# Antibody mutations against a Microcoleaceae CBS domain-containing protein

The target, a CBS domain-containing protein from Microcoleaceae: MSTTIYDNQHLLEQAIDLKPPVLPPDTPLKVAIAAMTEASASCVLIAFERQPIGILTERDVVEITASEIPLAGLTISEVMTQQDI

The starting antibody Fv, with heavy (HC) and light (LC) chains each numbered sequentially: VH: EVQLLESGGGLVQPGGSLRLSCAASGFTEDDYSMSWVRQAPGKGLEWVSAIFDGGEGTYYADSVKGRFTISRDNSKNTLYLQMNSLRAEDTAVYYCVKGLDSRRGFLIPSAASWGRGTTVTVSS VL: QSVLTQPPSVSEAPGQRVTIACSGSSSNIFNYLTSWYQQLPGKAPTLLIYYNTVRPSGVSDRFSGSKSGTSASLAISGLQSEDEADYYCAAGRFRSDNAVFGGGTKVTVL

All structures and binding changes here are computed, and none has been checked by experiment.

## 1. What if LC tyrosine 32 goes to arginine, leucine 33 to tyrosine and asparagine 52 to histidine?

The mutant is predicted to bind worse than the starting design, which remains the template. All three original residues meet target Glu78: Tyr32 grazes it, Leu33 rests against it, and Asn52 hydrogen-bonds to it and to the target's Gly73 backbone. The mutant cannot be placed reliably, so its contacts are unknown.

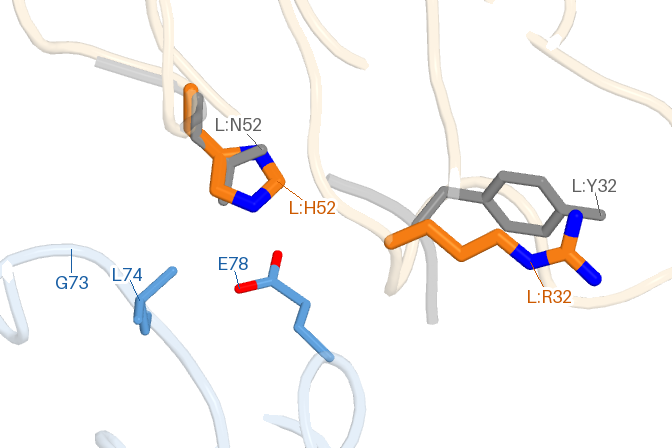
LC asparagine 52 to histidine and tyrosine 32 to arginine on the template's pose near target Gly73, Leu74 and Glu78, with old side chains gray, new ones orange and the target blue. Here and below, any dashes link polar atoms that lie close in one sampled model; some don't hold up in repeat predictions, and the text doesn't count them.

## 2. What follows from HC arginine 104 to serine with LC threonine 53 to isoleucine?

Computed binding goes down. Neither original residue holds a steady target contact and the mutant's position is uncertain, so contacts do not explain the loss.

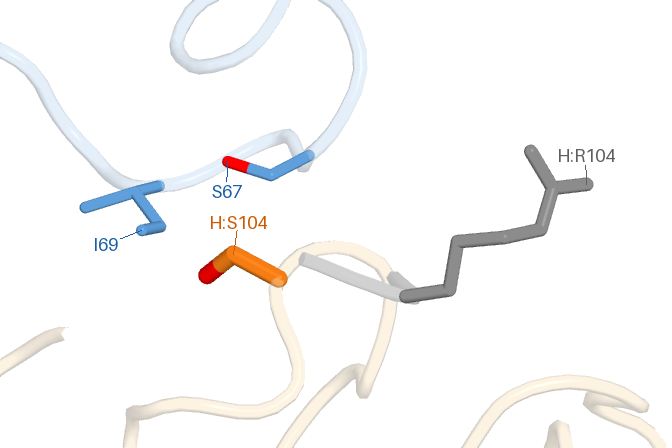
HC arginine 104 to serine on the template's pose, near target Ser67 and Ile69.

## 3. How do HC arginine 103 to histidine, HC phenylalanine 106 to tryptophan and LC leucine 33 to methionine fare?

The combination is computed to be unfavorable, with no dependable binding geometry. In the template, Arg103 brushes target Ala66, Phe106 has no stable partner and Leu33 lies against target Glu78. Losing that leucine's branched shape may contribute.

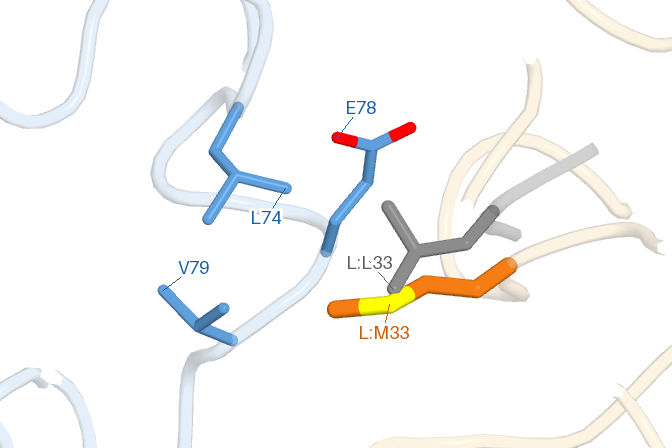
LC leucine 33 to methionine, near target Leu74, Glu78 and Val79.

## 4. What about LC isoleucine 29 to leucine, asparagine 31 to valine and phenylalanine 94 to isoleucine?

Predicted affinity rises, and this mutant becomes the template. Position 29 stays off the target, and Val31 keeps the asparagine's light contacts. Phe94, in the third LC loop, touched target Ile64, Ile69 and Val79, whereas Ile94 retains only Val79.

Neighboring LC Arg93 gains hydrogen bonds to the backbone of target Ser77 and Met80. The smaller side chain may let the loop settle closer, though no mutation is tested alone.

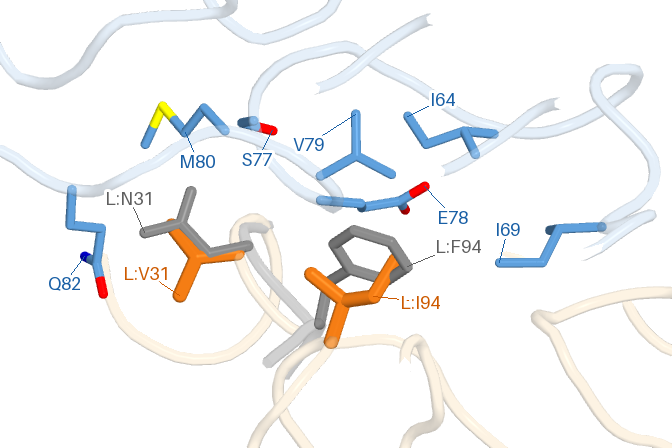
LC phenylalanine 94 to isoleucine and asparagine 31 to valine, near target Ile64, Ile69, Val79 and Gln82.

## 5. What do HC phenylalanine 106 to tyrosine and LC leucine 33 to valine do?

This pair is predicted to bind worse. In the current template, Phe106 of the third HC loop covers target Glu63, Ile64, Ser67 and Ile69; tyrosine keeps only the last two, perhaps because its hydroxyl fits poorly. Val33 still meets target Glu78, but LC Arg93 loses its bond to target Ser77 and LC Ile94 leaves target Val79.

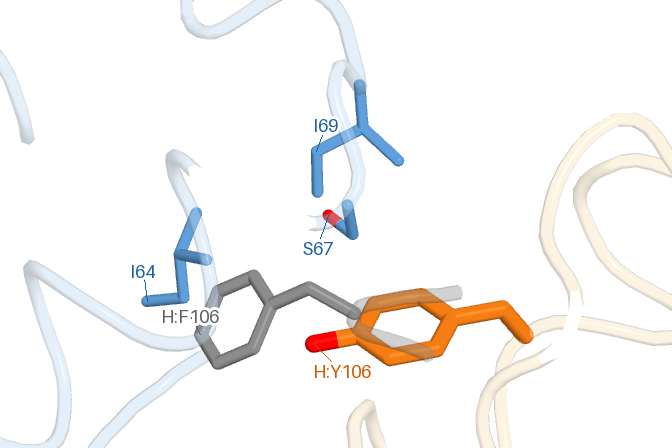
HC phenylalanine 106 to tyrosine near target Ile64, Ser67 and Ile69, with the template laid onto the new pose.

## 6. What if HC serine 102 goes to phenylalanine, LC arginine 93 to asparagine and LC isoleucine 94 to histidine?

Predicted affinity falls sharply, and the mutant has no reliable placement. Ser102 had no steady contact. Asparagine may be too short for Arg93's bonds to the target backbone, and polar histidine probably suits target Val79 less than isoleucine does.

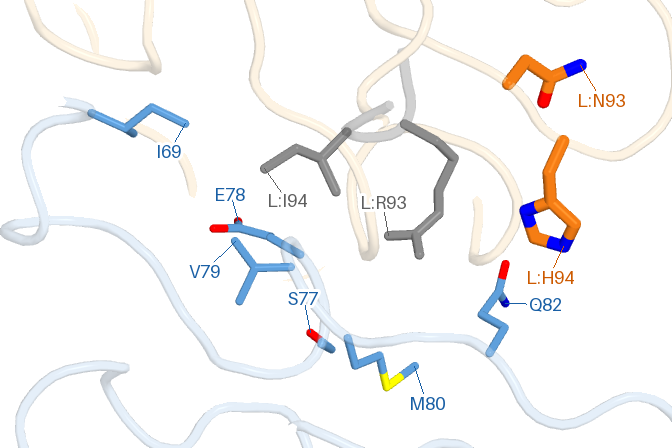
LC arginine 93 to asparagine and isoleucine 94 to histidine on the template's pose, near target Ser77, Val79 and Met80.

## 7. How does LC valine 31 to leucine with isoleucine 94 to threonine compare?

Computed binding goes down. Leu31 adds only a glancing contact with target Ile53, while the smaller, more polar Thr94 merely skims target Val79. LC Phe30 loses its firm contact with target Ile53, HC Phe106 loses target Ser67, and LC Arg93's bond to target Ser77 disappears, suggesting a looser fit.

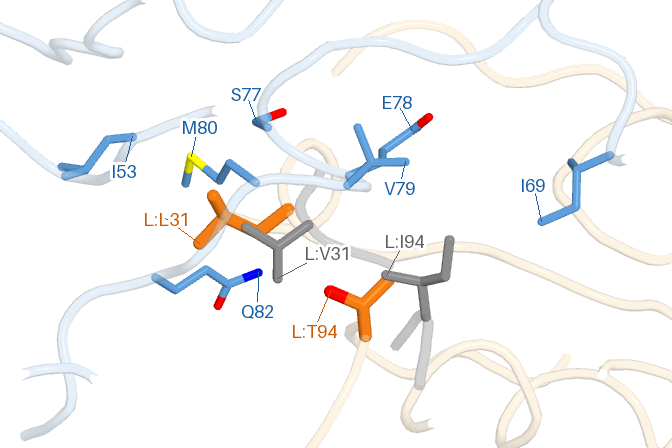
LC valine 31 to leucine and isoleucine 94 to threonine, near target Ile53, Ser77 and Val79.

## 8. What comes of HC arginine 103 to lysine and LC arginine 93 to glutamate?

The change is computed to be unfavorable, and the antibody sits differently. Arg103 only grazed target Ala66 through Glu68, while Lys103 forms salt bridges with target Asp60 and Glu63. Glu93, however, keeps none of the arginine's contacts. Its side chain cannot donate hydrogen bonds to backbone carbonyls, and this acidic surface may repel it.

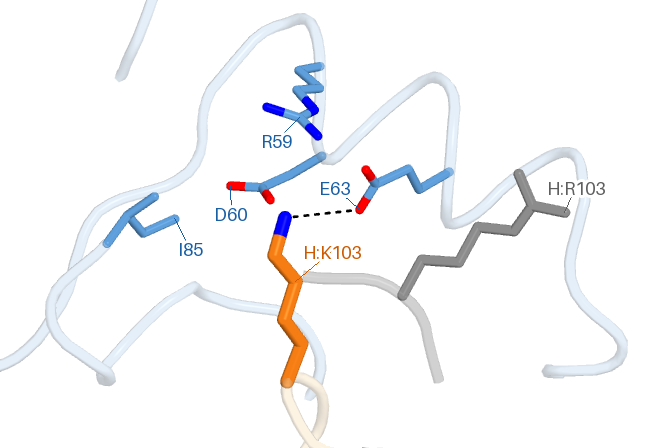
HC arginine 103 to lysine near target Asp60 and Glu63, with the template laid onto the new pose.

## 9. What about LC tyrosine 32 to tryptophan and asparagine 52 to arginine?

The mutant is predicted to bind much worse, and its placement is unresolved. Tyr32 brushed target Glu78 and Asn52 hydrogen-bonded to it. Arginine complements that charge, but two larger side chains may crowd the site.

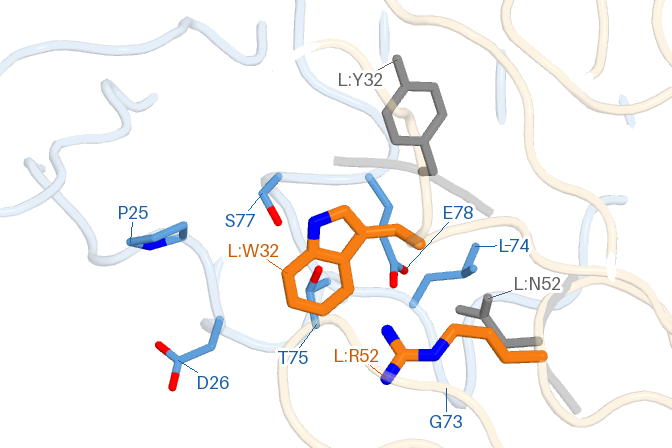
LC asparagine 52 to arginine and tyrosine 32 to tryptophan on the template's pose, near target Leu74 and Glu78.

## 10. What do HC serine 102 to threonine and LC tyrosine 51 to threonine do?

Computed binding goes up greatly, making this the new template. Tyr51, in the second LC loop, lay against target Ile69 and Pro70; Thr51 only grazes target Leu74. Position 102 goes from no steady contact to brushing target Ser67 and Ile69.

HC Ile108 now presses on target Ile69, and HC Arg103 forms a salt bridge with target Glu68. Removing the ring plausibly makes room for the HC loop, though Thr102 may also help.

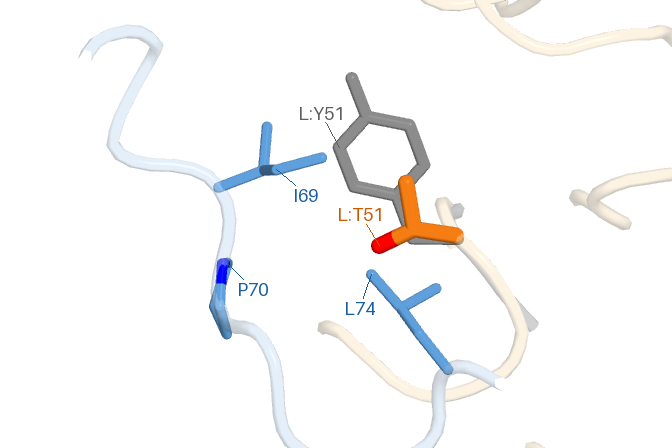
LC tyrosine 51 to threonine, near target Ile69, Pro70 and Leu74.

## 11. What if HC aspartate 101 goes to glutamine, HC phenylalanine 106 to tyrosine and LC threonine 51 to tyrosine?

Predicted affinity falls steeply. Position 101 stays off the target, Tyr106 adds target Ile69 to the phenylalanine's contacts, and Tyr51 grazes that residue too. LC Val31 gains target Ser77, while LC Ile94 loses its template contact with target Ile64. These shifts do not clearly explain so large a drop.

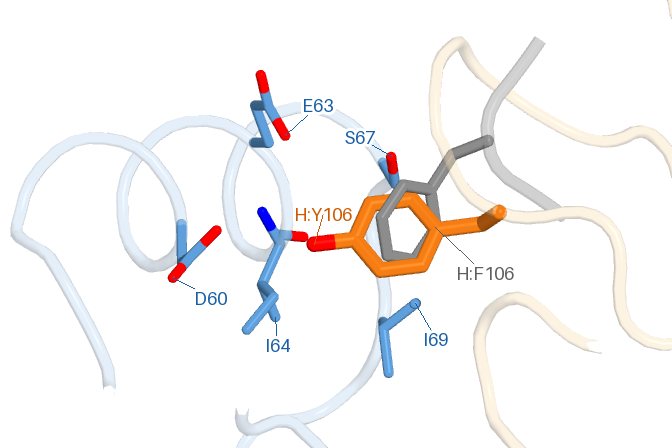
HC phenylalanine 106 to tyrosine, near target Glu63, Ile64, Ser67 and Ile69.

## 12. How do LC threonine 51 to tyrosine and arginine 93 to lysine fare?

They are computed to be strongly unfavorable. Lys93 hydrogen-bonds to target Gln82, which Arg93 only brushes in this template. Tyr51 returns to target Ile69, while HC Arg103 loses its salt bridge to target Glu68 and LC Ile94 leaves target Ile64. This supports the inference that a ring at 51 hinders the HC loop.

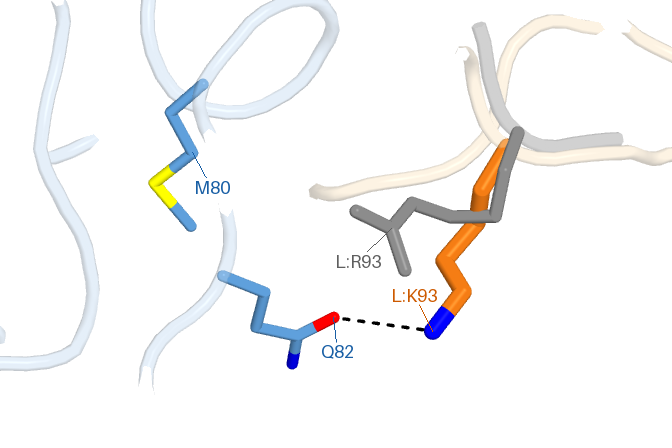
LC arginine 93 to lysine, near target Met80 and Gln82.

## 13. What follows from HC arginine 103 to methionine, LC asparagine 52 to glutamine and LC threonine 53 to tyrosine?

Computed binding goes down markedly. Gln52 preserves the hydrogen bond to target Glu78, and Tyr53 firms up a faint contact with target Gly73. Uncharged Met103 lies against target Glu63, giving up the salt bridge to Glu68, a likely cost. HC Phe106 also loses target Ser67.

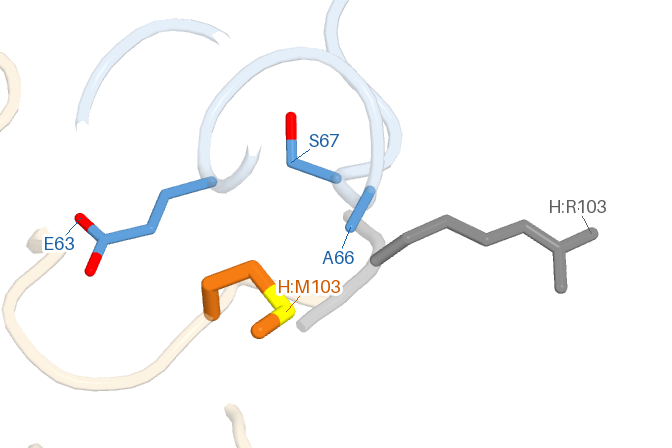
HC arginine 103 to methionine near target Glu63, Ala66 and Ser67, with the template laid onto the new pose.

## 14. What about HC threonine 102 to serine, HC phenylalanine 106 to threonine and LC threonine 51 to glutamine?

This mutant is predicted to bind far worse and cannot be positioned with confidence. The original threonines touched the target only lightly, but Phe106 spanned target Glu63, Ile64 and Ser67, a surface probably too broad for threonine.

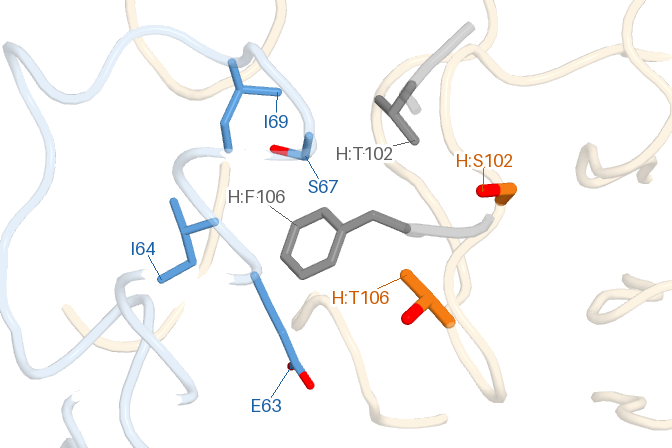
HC phenylalanine 106 to threonine and threonine 102 to serine on the template's pose, near target Glu63, Ile64, Ser67 and Ile69.

## 15. What do HC arginine 103 to serine, HC isoleucine 108 to threonine and LC asparagine 52 to serine do?

Predicted affinity falls a long way, with no trustworthy arrangement of the complex. The original residues supplied a salt bridge to target Glu68, hydrophobic contact with Ile69 and a hydrogen bond to Glu78, respectively. Small hydroxyl-bearing side chains may lack the charge, bulk and reach to replace them.

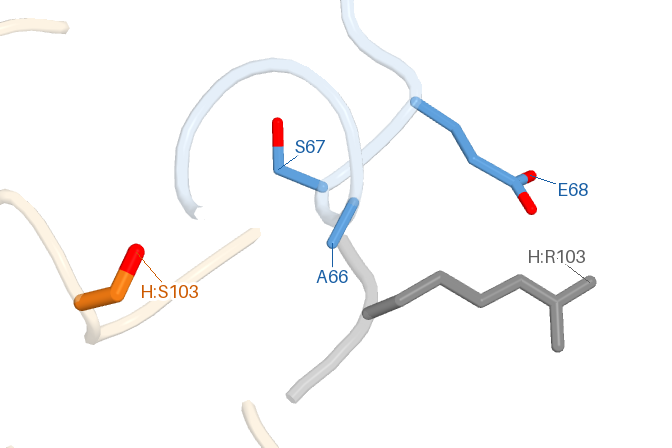
HC arginine 103 to serine on the template's pose, near target Ala66, Ser67 and Glu68.

## 16. What if LC tyrosine 32 goes to histidine, leucine 33 to phenylalanine and arginine 93 to glutamate?

The result is computed to be highly unfavorable, and the new contacts are uncertain. Tyr32 and Leu33 bordered target Glu78, while Arg93 skimmed target Met80 and Gln82. A ring at 33 may fit badly, and glutamate adds negative charge near an acidic surface.

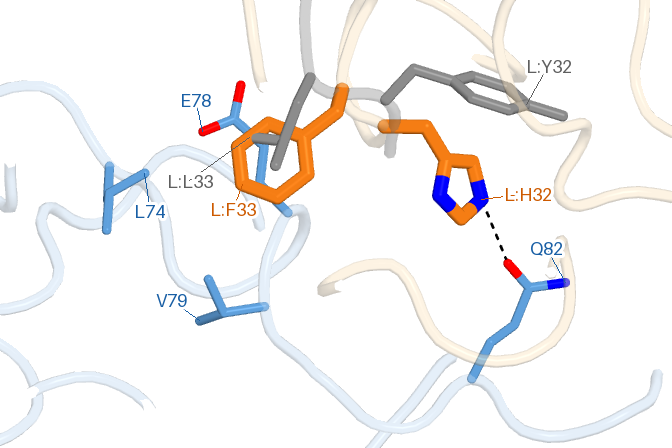
LC leucine 33 to phenylalanine and tyrosine 32 to histidine, near target Leu74, Glu78 and Val79.

## 17. How does HC phenylalanine 106 to tyrosine with LC threonine 53 to isoleucine compare?

The pair is predicted to bind worse. Ile53 sits more snugly than threonine against target Ala72 and Gly73, but Tyr106 keeps target Glu63 while losing Ile64 and Ser67. HC Arg103's close fit with target Glu68 and LC Ile94's with Ile64 also go, perhaps outweighing the gain.

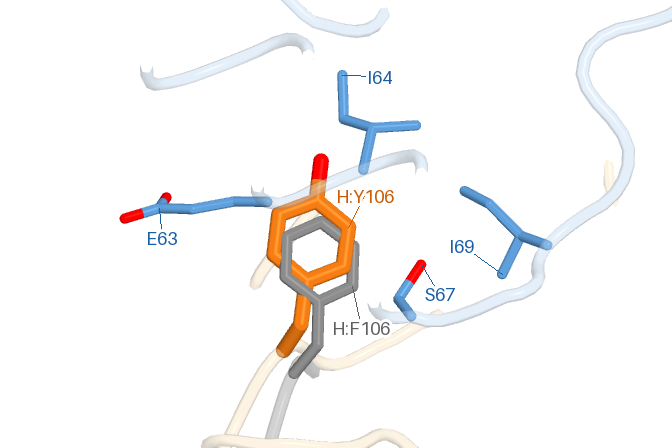
HC phenylalanine 106 to tyrosine, near target Glu63, Ile64, Ser67 and Ile69.

## What does this target want from a binder?

Mutant 10 is the best overall and is predicted to bind far better than the start, with a moderately confident interface. It carries LC Leu29, Val31, Thr51 and Ile94, plus HC Thr102.

Its sequence: VH: EVQLLESGGGLVQPGGSLRLSCAASGFTEDDYSMSWVRQAPGKGLEWVSAIFDGGEGTYYADSVKGRFTISRDNSKNTLYLQMNSLRAEDTAVYYCVKGLDTRRGFLIPSAASWGRGTTVTVSS VL: QSVLTQPPSVSEAPGQRVTIACSGSSSNLFVYLTSWYQQLPGKAPTLLIYTNTVRPSGVSDRFSGSKSGTSASLAISGLQSEDEADYYCAAGRIRSDNAVFGGGTKVTVL

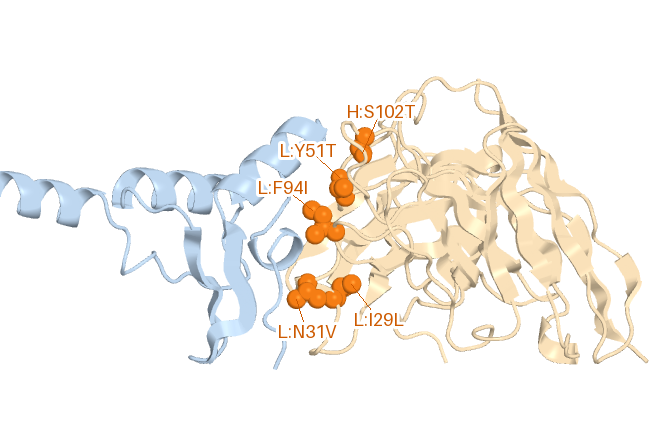
The final complex, with the target pale blue, the binder pale orange and side chains that differ from the start as orange spheres.

The predictions favor positive side chains facing the target's acids: HC Arg103 at Glu68, LC Arg95 at Asp60 and Glu63, and LC framework Lys67 at Glu78. Target Glu78 also takes a hydrogen bond from LC Asn52 and contact from LC Leu33.

Nonpolar side chains carry most of the rest. HC Phe106 and LC Ile94 share target Ile64, with Ile94 also reaching Val79. HC Ile108 covers target Ile69, LC Val54 meets target Pro70, and LC Phe30 spans target Pro25, Ile53 and Ser77. A small residue at LC 51 appears to leave room for the HC loop.

The predictions argue against restoring tyrosine at LC 51, adding bulk around target Glu78, placing an acid at LC 93 or a polar residue at LC 94, and replacing HC Arg103 or Phe106. Because every mutant combines changes, these preferences remain inferences.